Biochemist: The target is a bacterial HTH merR-type domain-containing protein.

Target sequence: MAISGSPKKIAQDIADGYQSLTPPGLKQYSAQDLKTILSVLQLVRREIRQIQIPLEDILLIKAKNVKLSRLNQAEMVLRSYCRKKRILL

Starting binder sequence: MTPEEKLKALEDYIRKQQYYDKDYFNPPMPATEEEYERAVLARLPPEDREGFELFMALVREAEAAQQ

Predicted complex (target, then binder):
């Protein structure tokens, strides 16, 4: 199955906790789609890391950290899947 | 530790975790928030532990205040 809609939305939904990557779910994607997903994960991670939050906004800082951790988890799962399937990224 | 020293440790931690890209500030997200705290503590250098614990204490206090 090809990516439907905006690829960046996949990464945004992962950061926001609405979706996660799993090996069964990744089977639906072509090698090119997996490369695209990795690219948008890295793009969204960079965008979120650049957000500066005032020190007093503790819950916003925590939310930013959780989003970054979710993106790092998704990248780890994606890379592990591709390594096992011998898919070059 | 004086209140001023605690505040500085907290501020130093927050600046580091917001502005430096270190793997231990944002470990791959486990399924629960308790697992997140353990994952950070398992990777965190000793000099950052007090600031992190102060940060998480403030998070818990702010979350409780929202209820």
């Amino acid at each position: 199955m090809a990516i439907s809609g905006s690829p960046k939305k996949i990464a945004q939904d992962i950061a926001d906790g609405y979706q996660s990557l799993t090996p069964p779910g990744l089977k639906q994607y072509s090698a090119q789609d997996l490369k695209t997903i990795l690219s948008v994960l890295q793009l969204v991670r960079r965008e979120i890391r650049q957000i500066q939050i005032p020190l007093e906004d503790i819950l916003l800082i925590k939310a930013k950290n959780v989003k970054l951790s979710r993106l790092n988890q998704a990248e780890m799962v994606l890379r592990s899947y591709c390594r096992k399937k011998r898919i070059l990224l | 530790m004086t209140p001023e020293e605690k505040l500085k440790a907290l501020e130093d931690y927050i600046r580091k975790q917001q502005y430096y890209d270190k793997d231990y500030f944002n470990p791959p997200m486990p399924a629960t928030e308790e697992e997140y705290e353990r994952a950070v503590l398992a990777r965190l250098p000793p000099e950052d532990r007090e600031g992190f614990e102060l940060f998480m204490a403030l998070v818990r206090e702010a979350e409780a205040a929202q209820q």

All structures, and all verdicts on whether a swap helps, harms or preserves binding, are computed rather than measured.

What does P30→A do to the binder?

Structural biologist: Predicted affinity is about the same. Neither proline nor alanine at this loop position makes lasting contact with the target, so the starting design remains our template.

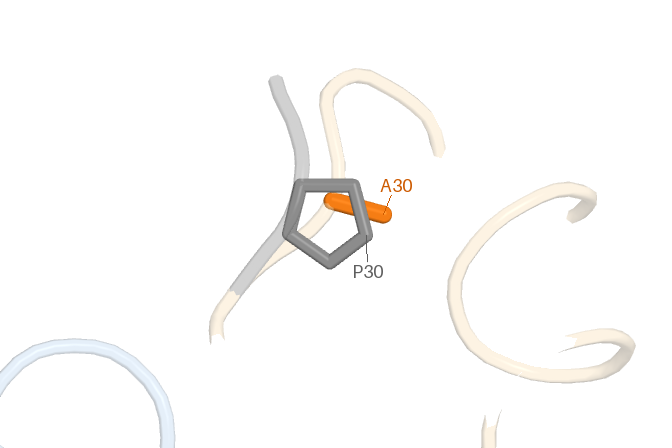
P30→A, with the old side chain gray and the new one orange; target residues, blue in close-ups, are here too distant to be drawn. Here and below, any dashes link polar atoms that lie close in one sampled model; the text counts only contacts that most of the models share.

Biochemist: And E63→Y, in helix 3?

Structural biologist: The calculation strongly disfavors it. Glutamate forms a salt bridge with target K62, whereas the tyrosine mutant cannot be placed reliably on the target. Trading a complementary charge for a bulky neutral ring is the likely problem.

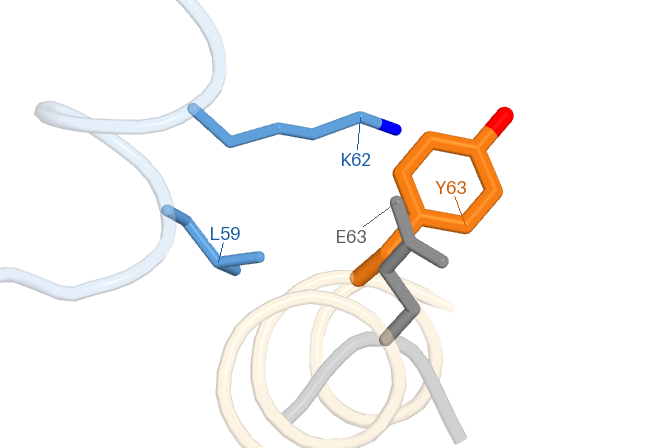
E63→Y, laid onto the template's pose, with target L59 and K62.

Biochemist: What about A31→D, in the loop?

Structural biologist: It leaves predicted affinity essentially unchanged. Alanine has no regular partner, and aspartate only grazes target S20. Elsewhere, binder Y19 loses its contact with target Q52 at no apparent cost. The template stays as it is.

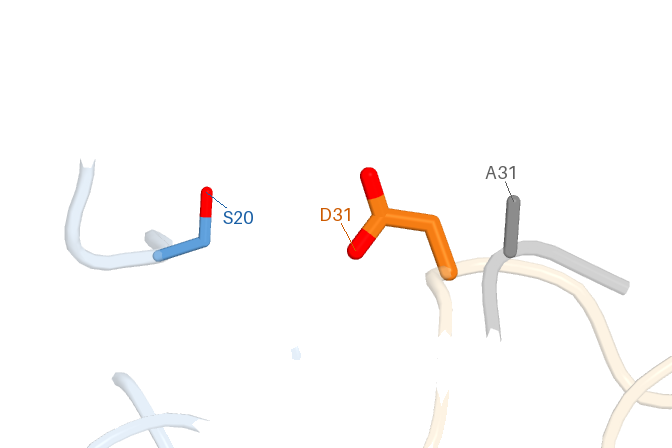
A31→D beside target S20.

Biochemist: How does the larger ring of Y20→W fare?

Structural biologist: The calculation has no real preference. Both aromatic residues just brush target R49 from the loop, so the extra surface seems to find nothing to cover. Tyrosine stays.

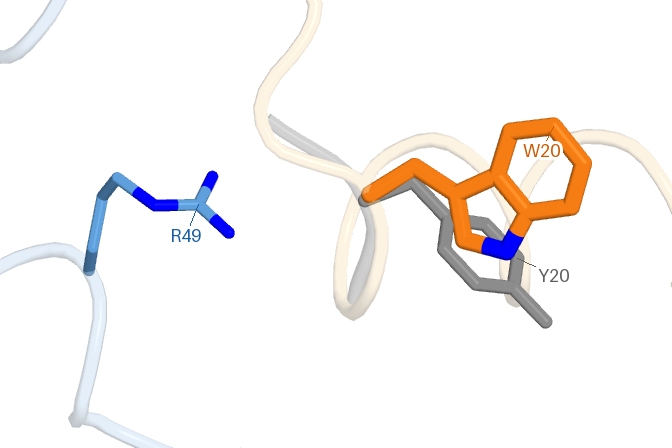
Y20→W beside target R49.

Biochemist: What happens with M29→P?

Structural biologist: Predicted affinity is much lower. This loop methionine rests against target V66, S69 and R70, and its backbone hydrogen-bonds to that of S69. With proline, no dependable binding arrangement emerges. Proline restricts the backbone and lacks an amide hydrogen, which may matter more than losing methionine's side chain.

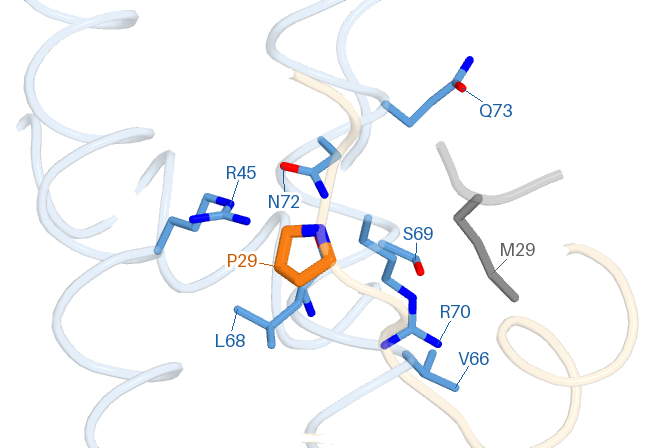
M29→P, laid onto the template's pose, with target residues including V66, S69 and R70.

Biochemist: And taking a proline out, with P27→S?

Structural biologist: That is disfavored by the calculation. Binder P27 makes a backbone hydrogen bond to target S69, and the mutant's placement is uncertain. Serine could offer the same backbone carbonyl, so I infer that the proline ring helps hold the loop in shape.

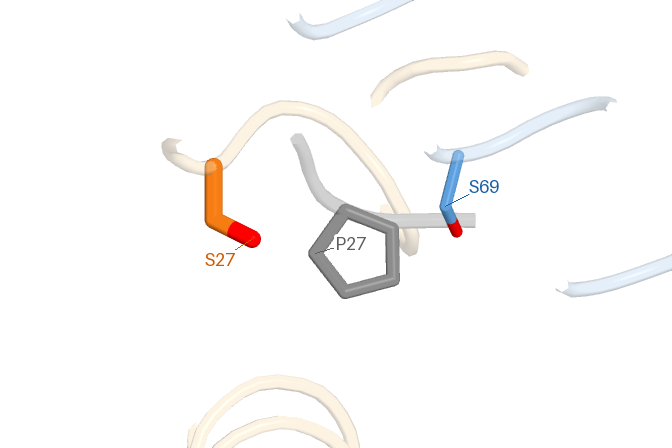
P27→S, laid onto the template's pose, with target S69.

Biochemist: What comes of L10→M/Y19→E/K22→E?

Structural biologist: Predicted affinity is higher, and this mutant becomes the template. In helix 1, Y19 lies against target Q52, while its replacement only skims target R49. Position 10 in that helix and position 22 in the loop have no stable target contact before or after. Binder Y36 also gains a contact with target S69. Added negative charge may suit this arginine-bearing part of the target, but the contacts give no clear explanation, and no single swap can take the credit.

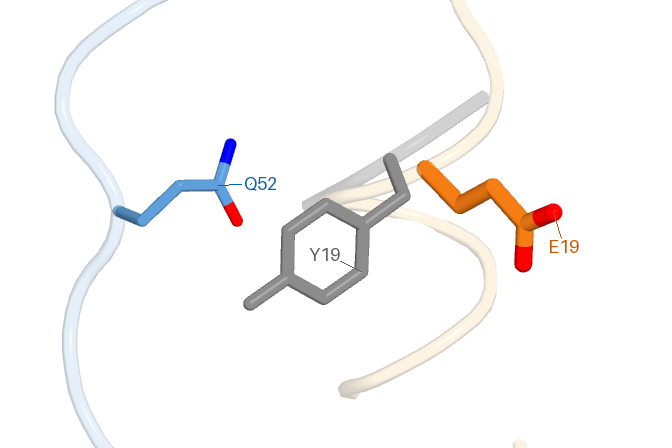
Y19→E with target Q52.

Biochemist: On that template, what does E33→P do?

Structural biologist: It sharply lowers predicted affinity. E33, in helix 2, lies against target K62 and forms a salt bridge with it. The mutant has no trustworthy docked position. Proline removes the charge and may also disturb the local backbone, and this swap cannot separate those effects.

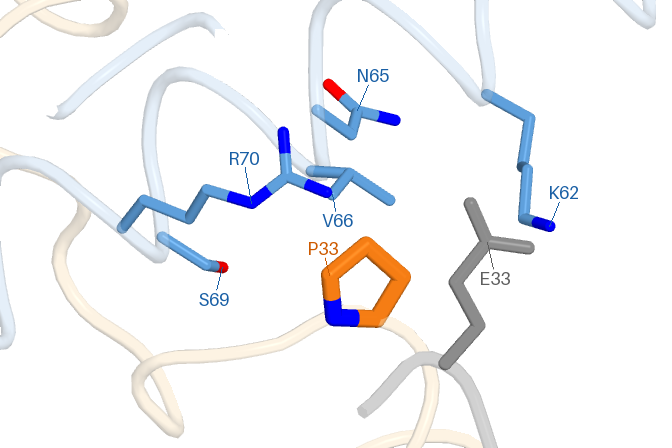
E33→P, laid onto the template's pose, with target K62, N65, V66, S69 and R70.

Biochemist: What does P30→A give in this background?

Structural biologist: Here the calculation favors it, and it joins the template. Proline lightly touches target Q73, and alanine has no persistent partner. Next door, however, binder M29 regains its backbone hydrogen bond with target S69 and its contact with R70, while binder Y36 leaves S69. Removing the ring may let the neighboring backbone settle. The starting design already has those M29 contacts, which could explain why the same swap is neutral there.

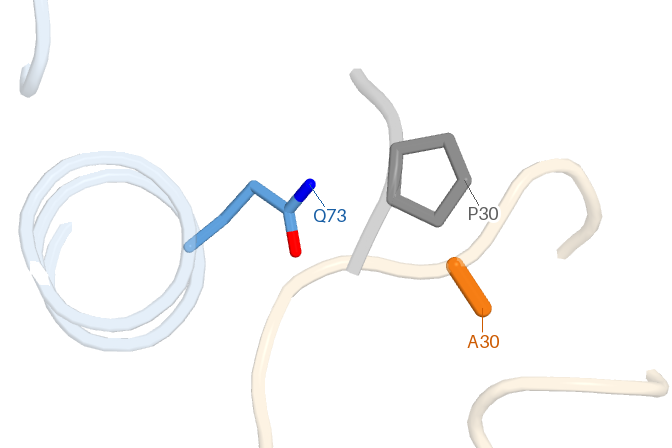
P30→A near target Q73.

Biochemist: How about Q18→M/V59→L/E63→Y?

Structural biologist: Predicted affinity falls a long way, and the modelled complex is unreliable. In helix 1, Q18 hydrogen-bonds to target K64 and the backbone of target I53, which methionine's side chain cannot reproduce. In helix 3, V59 fits against target I58 and K62, where leucine needs more room. E63 only grazes target L59 in this template, though tyrosine there is costly on its own in the starting design. Any of the three could contribute.

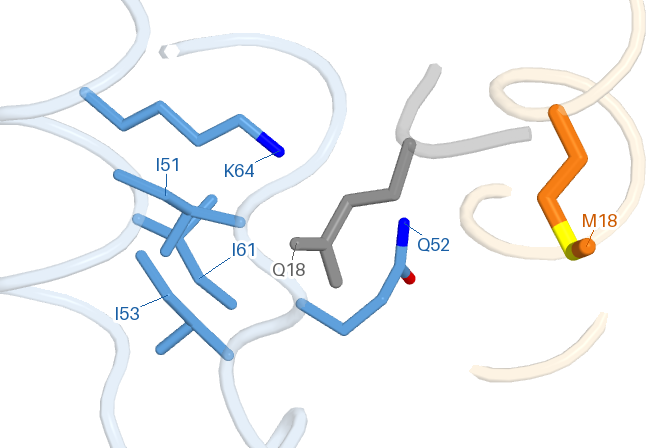
Q18→M, laid onto the template's pose, with target I51, Q52, I53, I61 and K64.

Biochemist: What is the result of E33→Q?

Structural biologist: It is heavily disfavored by the calculation. The salt bridge to target K62 disappears and the binder shifts, with glutamine instead hydrogen-bonding to target Q52 and the backbone of R49. Binder D21 loses its salt bridge to target R49, and binder N26 loses contact with target L68 and N72. Glutamine is about the size of glutamate but neutral, so the charge at 33 probably helps fix the binder's position.

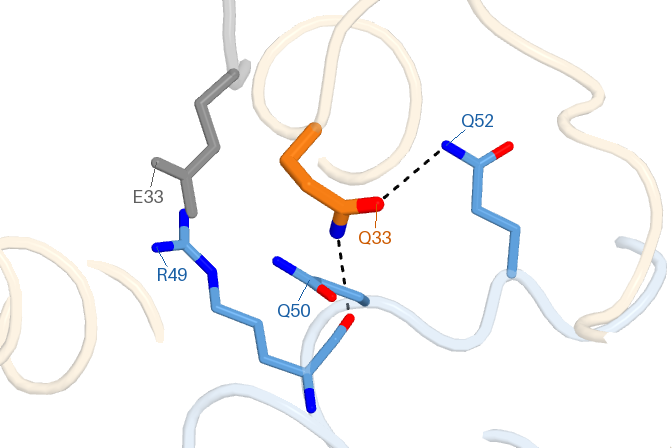
E33→Q, with the old binder laid onto the new pose, near target R49, Q50 and Q52.

Biochemist: And P27→K/M29→K/E33→R/E63→S?

Structural biologist: Predicted affinity is far lower, with no convincing fit to the target. The swaps replace both P27, bonded to target S69, and M29, nestled against target V66, S69 and R70. They also reverse the charge facing target K62 and remove an acid near target L59. Repulsion from this basic surface is plausible, but the blame cannot be apportioned.

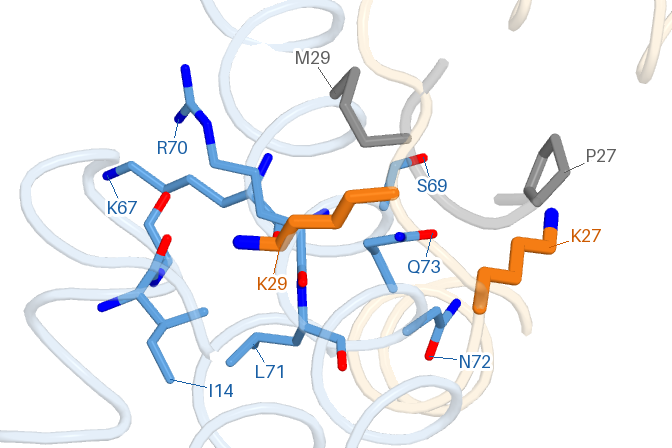
P27→K/M29→K, laid onto the template's pose, with target residues including S69, R70, N72 and Q73.

Biochemist: Where does Y20→G come out?

Structural biologist: Lower in predicted affinity. In this template Y20 makes a backbone hydrogen bond to target R49, and glycine keeps it. Binder Q17 gains packing against target N65, while binder M56 loses its contact with target K62. Those changes do not clearly explain the result. Since tryptophan is tolerated here in the starting design, glycine may simply leave the loop too flexible.

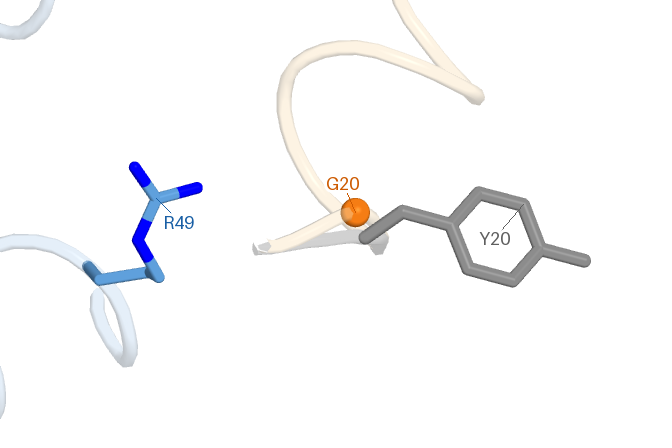
Y20→G beside target R49.

Biochemist: What does A31→D do on the present template?

Structural biologist: Predicted affinity is higher, so the swap is carried forward. Neither residue holds a target contact, but the interface rearranges elsewhere. Binder Q18 gains a backbone hydrogen bond to target Q52, and binder D21 and F25 gain them to target R49. Meanwhile D21 gives up its salt bridge to R49, and binder N26 loses its packing on target L68 and its backbone bond to N72. The benefit appears indirect and dependent on the surrounding sequence.

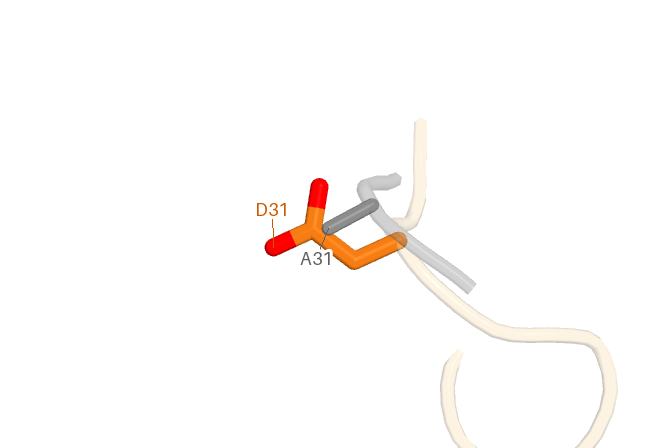
A31→D, with no target residue close enough to be drawn.

Biochemist: How does E11→T/V59→L/E63→K compare?

Structural biologist: The calculation disfavors it by a wide margin and finds no well-defined complex. In the template, E11 in helix 1 leans on target L55, V59 meets target I58 and K62, and E63 again bridges to K62. Lysine at 63 would put like charges together, a plausible cause, although the other swaps may also hurt.

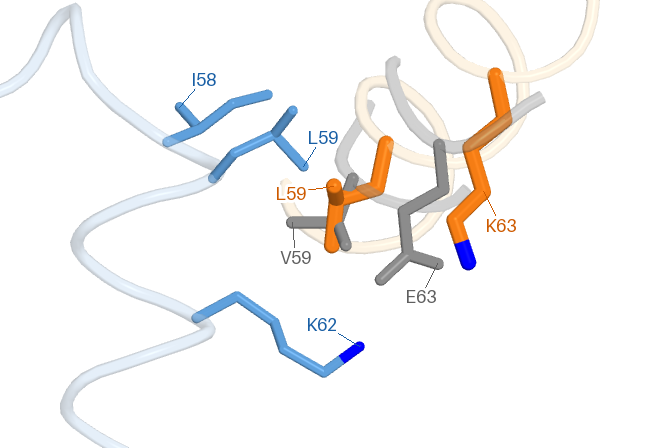
V59→L/E63→K, laid onto the template's pose, with target I58, L59 and K62.

Biochemist: And Q17→E, in helix 1?

Structural biologist: Predicted affinity holds about level. Either residue hydrogen-bonds to target N65, whose amide can donate to a neutral or a charged oxygen. Binder R15, P27 and L58 gain contacts with target L55, N65 and I58 respectively, without a clear benefit. The template is unchanged.

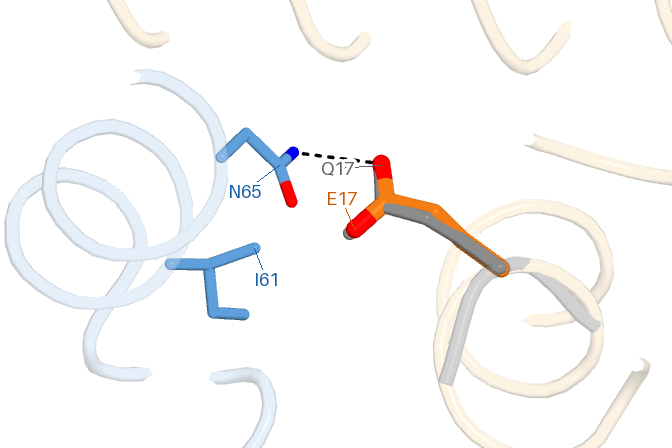
Q17→E with target I61 and N65.

Biochemist: What about Q17→E/M29→A/M56→E/L58→R?

Structural biologist: The calculation favors this mutant, which becomes the template. E17 keeps the hydrogen bond to target N65. In the loop, M29 touches target R70 and Q73, and alanine retains only Q73, so a long side chain appears dispensable here. In helix 3, M56 has no regular partner, but glutamate lies along target K62 and forms a salt bridge. R58 rests on target I58, which leucine hardly reaches, perhaps using the nonpolar stretch of its long side chain.

Binder P27 and F55 also gain contacts with target N65 and K62 respectively. Lost are Q18's hydrogen bond to target K64, P27's backbone bond to target S69 and E63's salt bridge. E56 may take over from E63 at K62, but its effect is not isolated.

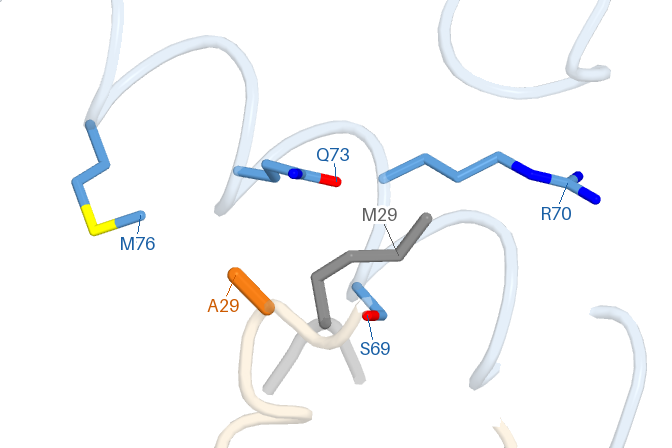
M29→A with target S69, R70, Q73 and M76.

Biochemist: What happens with E22→L/P27→K/P28→S/D31→E, all in the loop?

Structural biologist: Predicted affinity drops steeply. In this template E22 forms a salt bridge with target R45 and lies against R49, and leucine does neither. P27 sits against target N65, L68 and S69 with a backbone bond to N72, whereas lysine merely brushes N72. S28 keeps proline's backbone bond to target S69 and adds bonds to S69 and N72. E31 presses on target Q73, which aspartate only skims, and makes a backbone bond to R70.

Target R49 picks up binder E17, Q18 and N26 but loses its bonds to D21 and F25, and E17 lets go of target N65. The new contacts apparently cannot make up for the old ones, though no one swap can be singled out. The template stands.

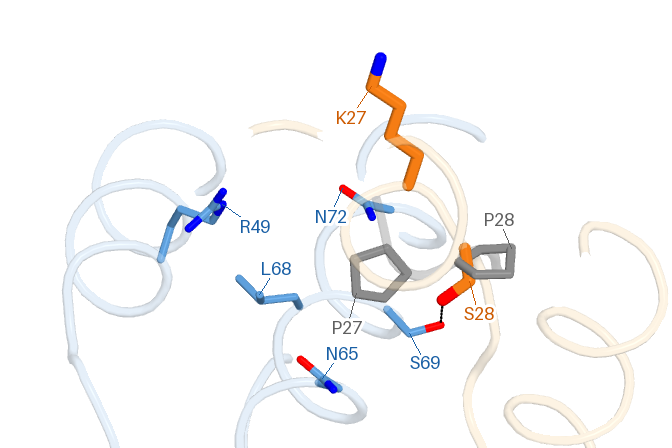
P27→K/P28→S with target R49, N65, L68, S69 and N72.

Biochemist: Which design is best overall?

Structural biologist: The one carrying L10→M/Q17→E/Y19→E/K22→E/M29→A/P30→A/A31→D/M56→E/L58→R. Its predicted affinity is far higher than the starting design's, and its interface is modelled with confidence.

Final binder sequence: MTPEEKLKAMEDYIRKEQEYDEDYFNPPAADTEEEYERAVLARLPPEDREGFELFEARVREAEAAQQ

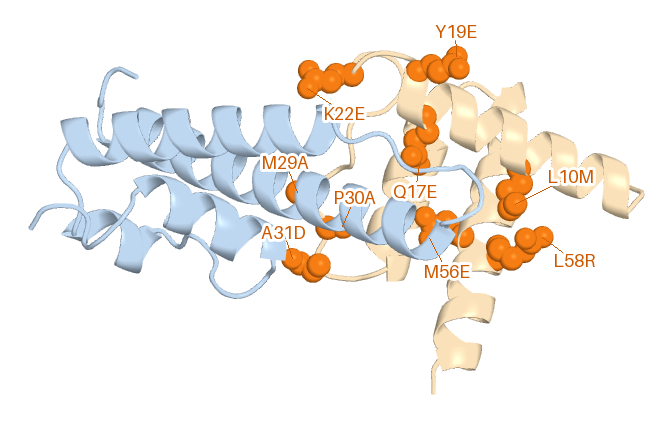
The whole final complex, with the target pale blue, the binder pale orange and side chains that differ from the start as orange spheres.

Biochemist: So what does this target want from a binder?

Structural biologist: The predictions favor acids facing its basic residues: binder E33 and E56 at target K62, and E22 at target R45. The case is clearest at 33, where even glutamine is strongly disfavored.

The target's hydrophobic patch is covered by nonpolar groups, including the stems of long polar side chains. Binder E11 and I14 cover target L55, F55 and R58 cover I58, and A62 and Q66 cover L59, while F55 also reaches target I61 and joins V59 against K62. Most of these roles rest on the modelled structure alone.

Hydrogen bonds complete the interface. The favored design has polar side chains at 17 and 18, meeting target N65 and the I53 backbone. Its loop presents backbone groups to target R49, S69 and N72, with proline preferred at 27 and an aromatic residue preferred over glycine at 20.

The predictions argue against proline at 29 or 33, tyrosine at 63 and, from combined swaps only, positive charge facing target K62 or at 27 and 29. Alanine at 30 and aspartate at 31 are favored only in later templates, so a neutral swap can be worth revisiting once the sequence around it changes.